Side-chain swaps in a nanobody against a Macrococcus YokE-like PH domain-containing protein

Target sequence, possibly one domain of the protein: MSELFNENELSPSEKRGPGVVGTIEFQMGDQTEFTGEYMPTNKRFFMIVDMNGQPYQRVMSYDEIKGVEVEDDAVIVEFSIGKIKMRDIGNGTAQVFADFVNEHIK

Starting nanobody (VHH): EVQLLESGGGEVQPGGSLRLSCAASGFTVSDYFMHWYRQAPGKQREWVSTIIWNGGTFYAESVKGRFTISRDNAKNTLYLQMSSLRAEDTAVYYCARLPLSSGEPDVWGQGTLVTVKP

Predicted starting complex, target first:
Amino acid sequence: MSELFNENELSPSEKRGPGVVGTIEFQMGDQTEFTGEYMPTNKRFFMIVDMNGQPYQRVMSYDEIKGVEVEDDAVIVEFSIGKIKMRDIGNGTAQVFADFVNEHIK
Amino acid sequence: EVQLLESGGGEVQPGGSLRLSCAASGFTVSDYFMHWYRQAPGKQREWVSTIIWNGGTFYAESVKGRFTISRDNAKNTLYLQMSSLRAEDTAVYYCARLPLSSGEPDVWGQGTLVTVKP
Repeated sequence: MSELFNENELSPSEKRGPGVVGTIEFQMGDQTEFTGEYMPTNKRFFMIVDMNGQPYQRVMSYDEIKGVEVEDDAVIVEFSIGKIKMRDIGNGTAQVFADFVNEHIK
Repeated sequence: EVQLLESGGGEVQPGGSLRLSCAASGFTVSDYFMHWYRQAPGKQREWVSTIIWNGGTFYAESVKGRFTISRDNAKNTLYLQMSSLRAEDTAVYYCARLPLSSGEPDVWGQGTLVTVKP
């Protein structure tokens, strides 16, 4: 499964961490499943969603994340504005991602 | 308190245009997927259009090319520019906020009526 994250988004001193790629669910008309990527860095958290062949990115601060849980090889990320489950992770490791993010919000 | 307030509805002739507005308060529209839905009499509410946090726009096939969703982040307001209106576009139009965590909108406006004369 290919990454969606663009390395050019990183600032000069910023280092990427252990990202995950999988299926994110939300409703847009009759579409309910989208390929998504979480890319945590040493500074920020990137969420990228492929919507009909176009990647859309949201950059978030670790202050906006309340926690990450792993459930049956899915991740549930609780943001200040809601929780998202990513399932069917085909790139990256759910627990490695979760441990990294949880260390950065403590 | 979180609120959405639609305006701009009215009567038009077929082929006419209207611009709907949705003023939001209590949250920042650019943090969310924002939707327009519509409900014709006796029908289920149907999705019309979406604008997402980075400005990407999406449309139901029935309105593609005729409707344009947009927003003004400084005014915290969502818009739907409707053109080439048809009788089947007659409906109450709602703006809605989609929370990040679910597939269902959690905040709805009260709606604004658009009537396209037969």

The site on this YokE-like PH domain-containing protein was a largely hydrophobic surface of strands and loops. Binder F33, W47, T50, I52 and F58 covered a patch formed by target F26, M28, M51 and Y56. Binder D31 and W53 met target R58, while CDR3 lay along target I81 to I84. Numbering is sequential along each chain and follows no antibody scheme. All structures and binding effects described here were computed predictions, not measurements.

The first step, W53K, replaced a CDR2 tryptophan that rested on target M47, V49 and R58 and hydrogen-bonded to the Q57 backbone. The swap was predicted to be damaging, and the starting design remained the current lead. No reliable pose emerged, but lysine plausibly covered the hydrophobic residues poorly and brought a positive charge near target R58.

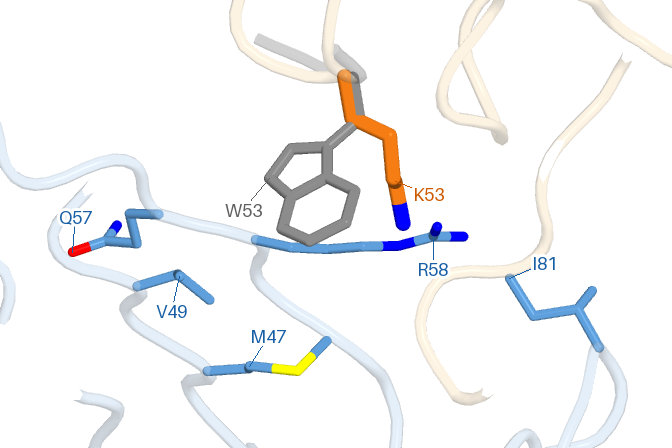
W53K laid onto the earlier pose, with the old side chain gray, the new one orange and target M47, V49, Q57, R58 and I81 blue. Throughout, dashed lines are the polar contacts of just the one model drawn; the text counts only contacts that most of the models share.

N54S shortened the neighboring CDR2 residue, which lay against target Y56. This was predicted to be advantageous, and the variant became the current lead. Serine only grazed target Y56 and Q57, while binder G103 gained a backbone hydrogen bond with target Q27 and binder L100 lost contact with target F79. The smaller residue may have let the nanobody settle differently, though the local contacts did not explain the gain.

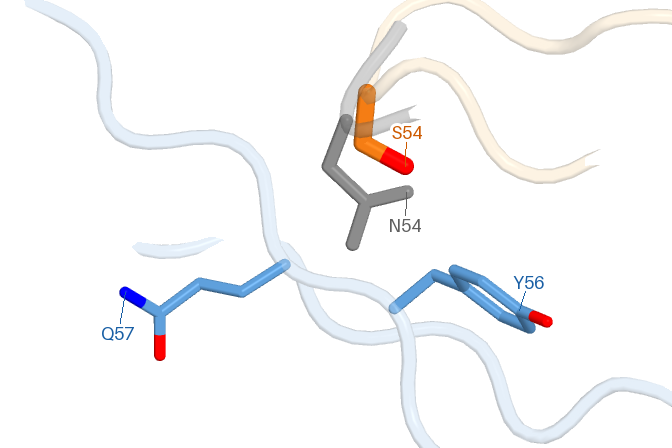
N54S beside target Y56 and Q57.

D31W+S54F changed that serine along with a CDR1 aspartate, which touched target I81 and held R58 through a salt bridge and a backbone hydrogen bond. The pair was predicted to be severely damaging and gave no dependable pose. Loss of the charge pair was a likely cause, although either new ring could also have crowded the interface.

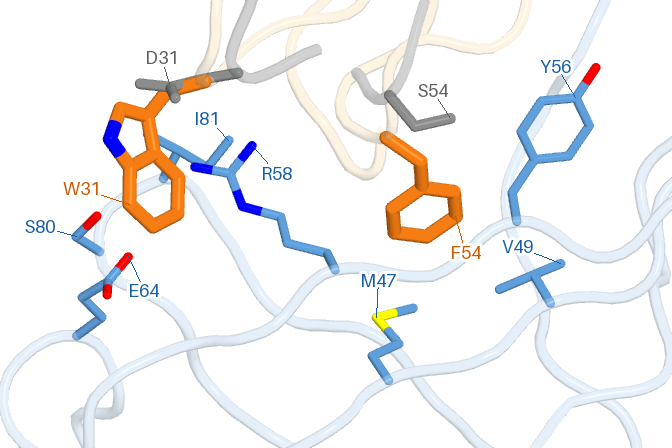
D31W+S54F among target residues including Y56, R58 and I81.

In T50V+G103A, the CDR2 threonine had contacted target M28, and the CDR3 glycine had bonded backbone to backbone with target Q27. The predicted effect was strongly damaging, and the binder could not be placed with confidence. Valine removed a hydroxyl and alanine restricted the backbone, so either might have disturbed the local shape.

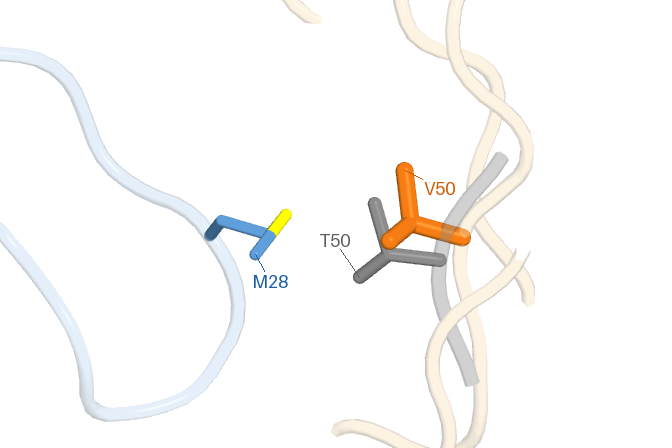
T50V next to target M28.

I52V+F58V trimmed two CDR2 residues that both touched target M51 and Y56, with the phenylalanine also reaching M28. It was predicted to be highly damaging. The pose was uncertain, but two short valines probably left this hydrophobic patch poorly covered.

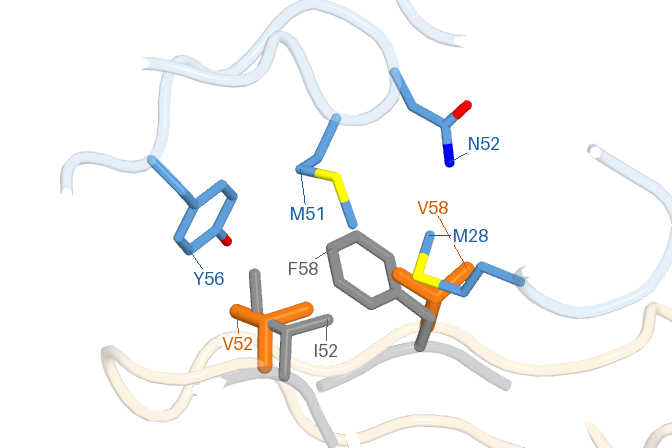
I52V+F58V with target M28, M51, N52 and Y56.

I52Y+W53Y put tyrosines where isoleucine met target M51 and Y56 and tryptophan met target M47 and R58. The prediction was a heavily damaging change, with no trustworthy pose. Tyrosine may have been too bulky at 52 or a poor substitute for the broader indole at 53.

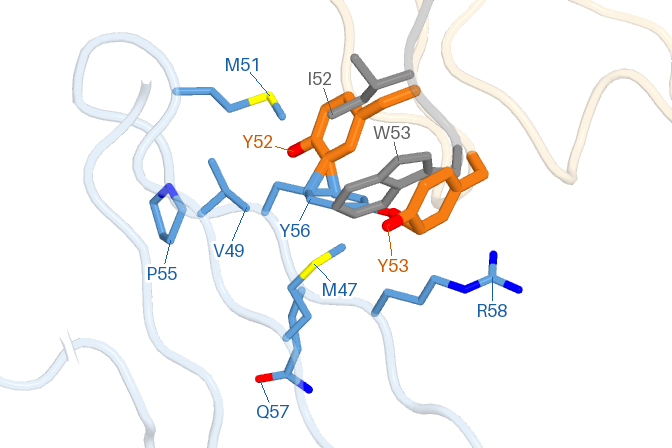
I52Y+W53Y near target M47, V49, M51, Y56 and R58.

S101R replaced a CDR3 serine whose backbone was hydrogen-bonded to that of target K83. This single swap was predicted to be severely damaging. No contacts could be assigned reliably, but a long cationic side chain beside the target's lysine could have brought both repulsion and crowding.

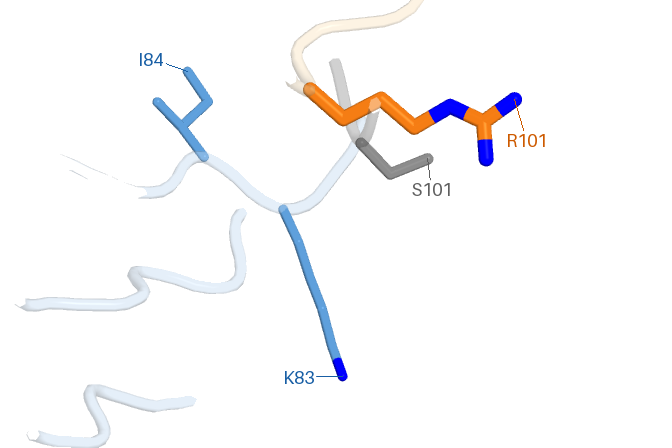
S101R beside target K83 and I84.

L100Y+G103T altered a CDR3 leucine lying on target I81, G82 and I84, together with the glycine bonded to target Q27. Predicted to be advantageous, both swaps joined N54S in the current lead. Tyrosine kept the leucine's contacts, reached target F79 and hydrogen-bonded to R58, while threonine traded the backbone bond for contact with target E25 and T32. Binder Y37 and L98 also engaged target Q27, and binder W53 touched target Q57. A ring with a polar tip seemed suited to a hydrophobic patch bordered by arginine, but neither swap was tested alone.

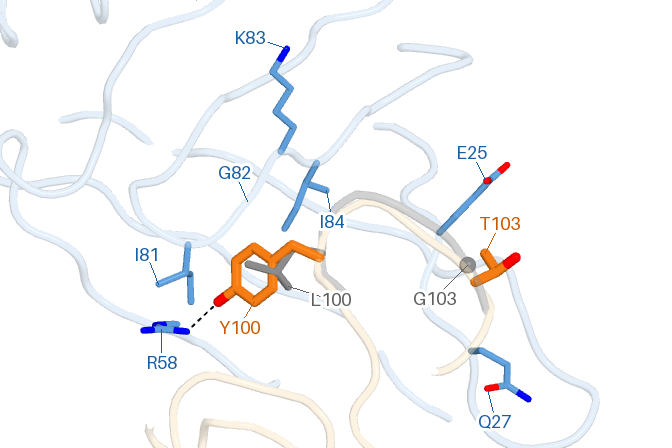
L100Y+G103T among target residues including E25, Q27, R58, I81 and I84.

P99N+T103G replaced a CDR3 proline with no steady target contact and restored glycine where threonine touched target E25 and T32. The step was predicted to be strongly advantageous, making N54S+P99N+L100Y the current lead. Binder G103 regained its backbone bond with target Q27, binder Y100 reached target F26, and binder S101 added a bond to the target K83 backbone. Binder H35 and Y37 lost their bonds to target Q27, and binder W53 left target Q57. The asparagine made no steady contact either, so the two swaps probably helped by freeing CDR3 to fit the surface.

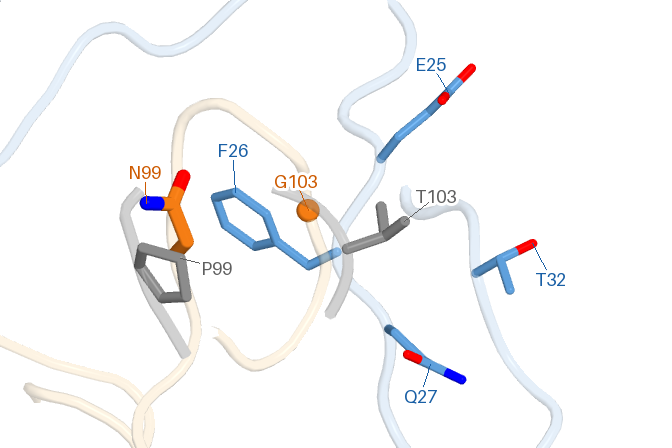
P99N+T103G with target E25, F26, Q27 and T32.

H35Q+W53L changed a CDR1 histidine that brushed target Q27 and the tryptophan now spanning target F26, M47, V49 and R58. It was predicted to be very damaging and left the pose unresolved. Leucine's smaller surface was the likelier cause, given W53K, though the glutamine could have contributed.

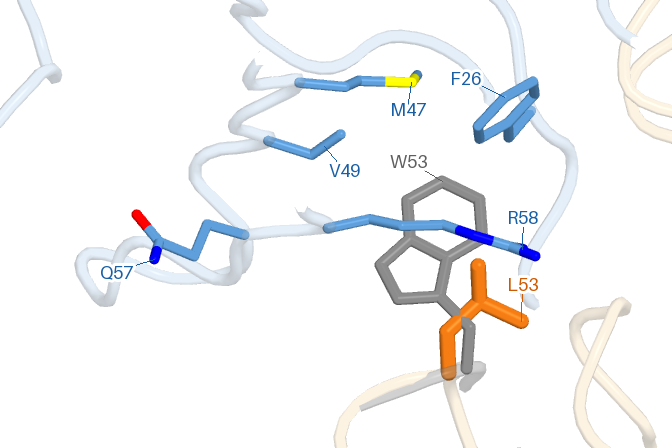
W53L laid onto the earlier pose, near target F26, M47, V49, Q57 and R58.

G56V added a side chain to a CDR2 glycine in slight contact with target Y56. The swap was predicted to be tolerated, with essentially no change, and was not carried forward. Valine sat against target Y56, but binder S101 lost its backbone-to-backbone bond with target K83, perhaps cancelling any benefit.

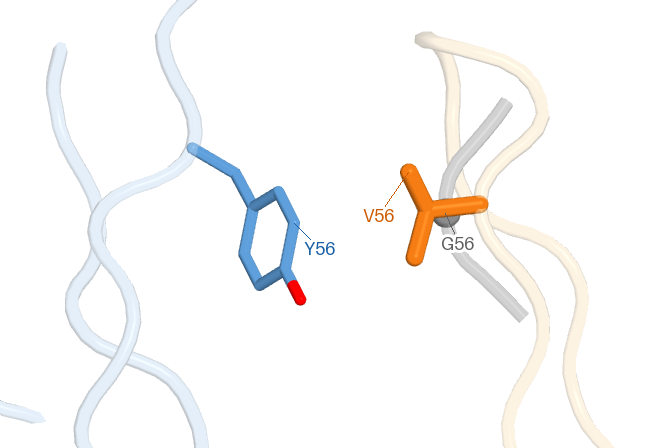
G56V next to target Y56.

S101D placed an acid where serine made hydrogen bonds to the target K83 backbone. It was predicted to be tolerated, about level with the current lead, which kept its serine. Aspartate preserved the bonds and added packing against target K83. Set beside S101R on an earlier lead, this suggested that the position accepted short polar residues, with no clear reward for negative charge.

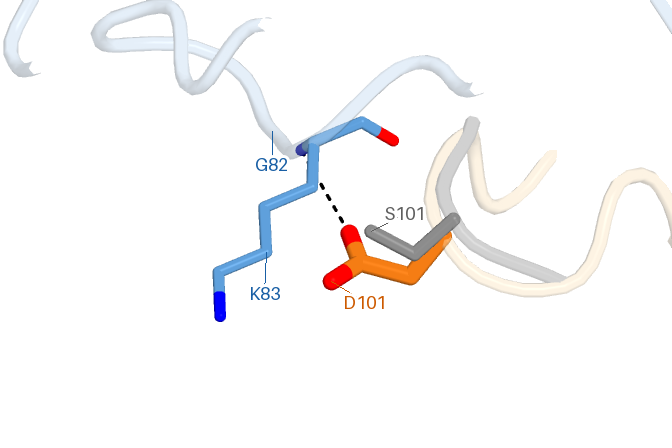
S101D beside target G82 and K83.

D31I+Y100K removed both the aspartate paired with target R58 and the tyrosine covering target F26, I81 and I84. A severely damaging effect was predicted, without a credible pose. Losing an acid and adding a lysine near target R58 probably made the charges unfavorable, and the aromatic packing was gone as well.

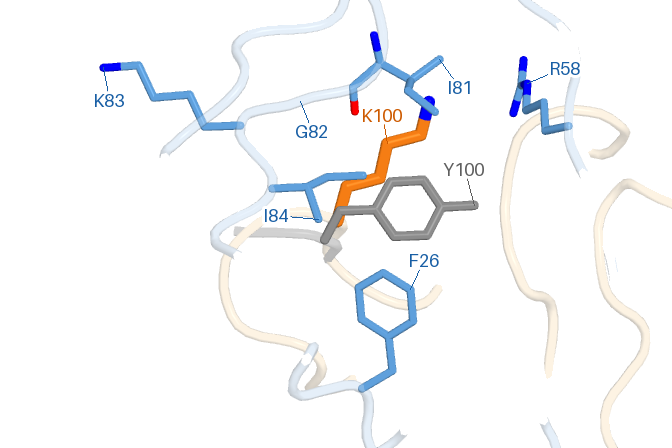
Y100K laid onto the earlier pose, among target residues including F26, R58, I81 and I84.

F33Y+E104R changed a CDR1 phenylalanine resting on target F26 and M51 and a CDR3 glutamate that skimmed target Q27. The combination was predicted to be damaging. Tyrosine kept the ring's contacts and arginine hydrogen-bonded to target Q27, but binder W53 lost target F26. The cost of burying a hydroxyl or of reversing the charge may have outweighed the new bond.

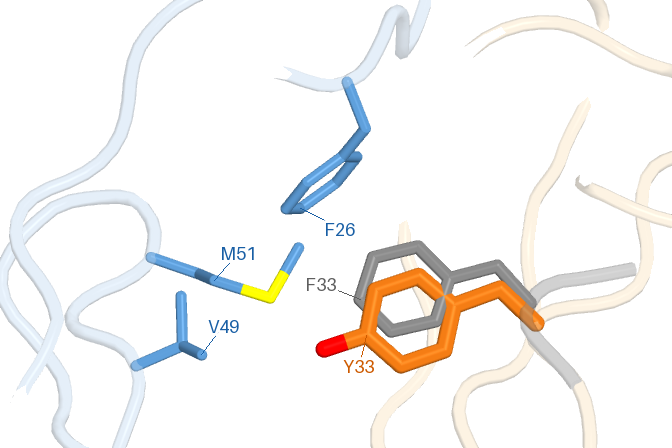
F33Y with target F26, V49 and M51.

F33H+E104D revisited the same ring on target F26 and M51 and the same glutamate near target Q27. This pair was predicted to be strongly damaging. Histidine retained only target F26, which binder W53 and Y100 both lost, while aspartate stayed marginal to target Q27. The smaller, more polar ring may have loosened the hydrophobic cluster, though its effect was not isolated.

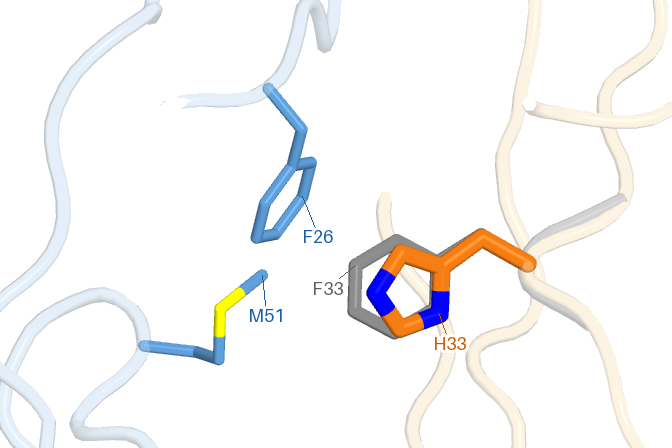
F33H beside target F26 and M51.

L98S+S101D replaced a CDR3 leucine touching target F26 and the serine bonded to target K83. It was predicted to be highly damaging. The new serine scarcely reached target F26 and Q27, and the aspartate bonded to target K83 without the backbone pairing. Binder D31 lost target I81 and binder W53 lost target F26, although binder Y100 gained target G82 and a bond to R58. Since S101D alone was tolerated, losing the leucine's hydrophobic support was the probable cause.

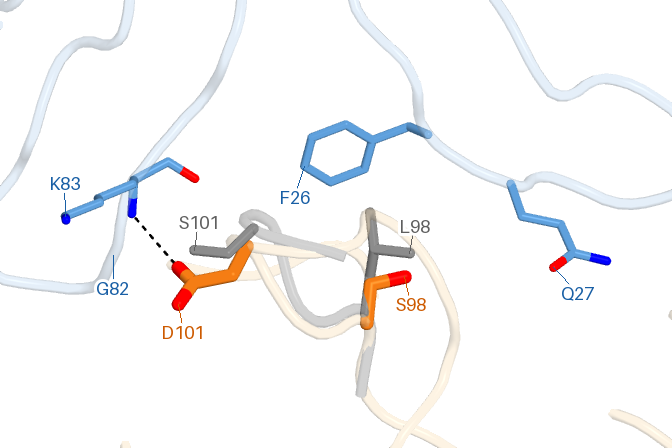
L98S+S101D with target F26, Q27, G82 and K83.

W53M+F58I exchanged two CDR2 aromatics, the first on target F26, M47, V49 and R58, the second on target M28, M51 and Y56. The step was predicted to be severely damaging, and no firm binding geometry was found. Hydrophobic character alone apparently could not replace a broad ring at one or both positions.

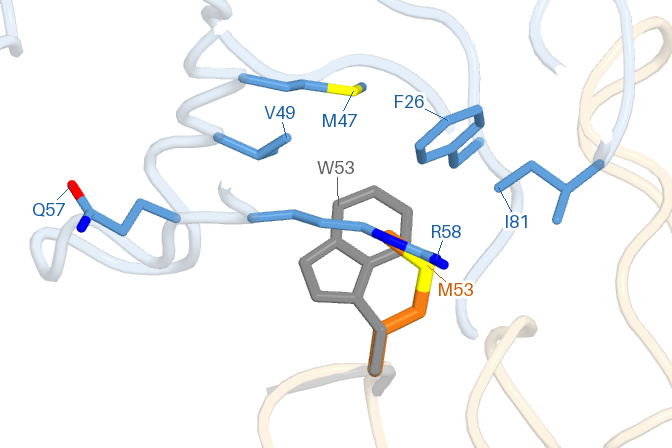
W53M laid onto the earlier pose, among target residues including F26, M47, V49 and R58.

Y32W+S54T enlarged two lightly engaged residues, a CDR1 tyrosine near target I81 and the CDR2 serine near target Y56 and Q57. The predicted result was damaging. Tryptophan now pressed on target I81 and threonine on target Y56. However, binder D31 lost target I81, binder W53 lost target F26, and binder S101 lost its backbone pairing with target K83. Extra bulk at the edges may have displaced more useful contacts.

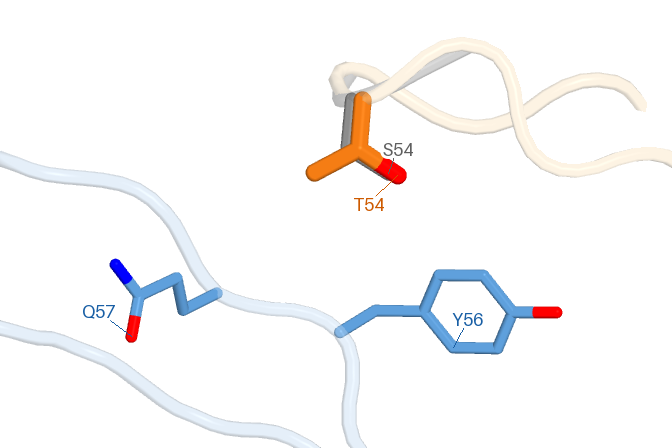
S54T beside target Y56 and Q57.

The best design overall was N54S+P99N+L100Y, which had a confidently modelled interface and was predicted to be far better than the start: EVQLLESGGGEVQPGGSLRLSCAASGFTVSDYFMHWYRQAPGKQREWVSTIIWSGGTFYAESVKGRFTISRDNAKNTLYLQMSSLRAEDTAVYYCARLNYSSGEPDVWGQGTLVTVKP

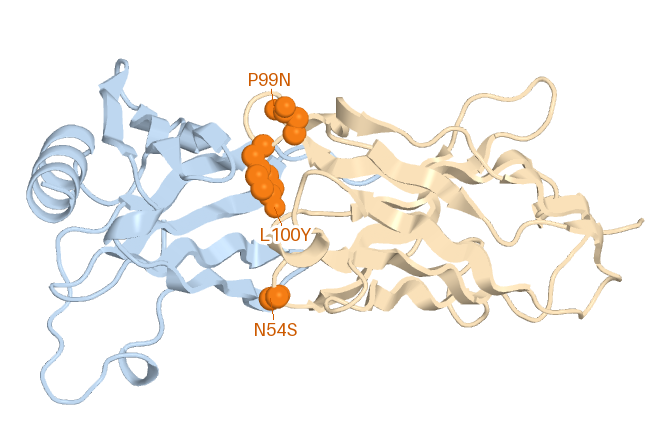
The final complex, with the target pale blue, the binder pale orange and the side chains changed by N54S+P99N+L100Y as orange spheres.

The predictions favored a binder with broad hydrophobic coverage of this site. Binder W53 spanned target F26, M47, V49 and R58, while binder W47, T50, I52 and F58 covered the patch of target M28, M51 and Y56. Binder F33, L98 and Y100 surrounded target F26, with the tyrosine extending to I81 and I84. The favored polar anchors were an acid at binder 31 for target R58, a short polar residue at binder 101 for the target K83 backbone, and glycine at binder 103 for the target Q27 backbone. In the binder's loops, the preference was for a small serine at 54 and, alongside that glycine, asparagine over proline at 99. Many of these preferences rested on paired swaps, and the clearest single-swap evidence came from binder positions 53, 54 and 101. The predictions argued against shrinking the hydrophobic residues or making them more polar, placing positive charge near target R58 or K83, and adding bulk at the edges at the expense of central contacts.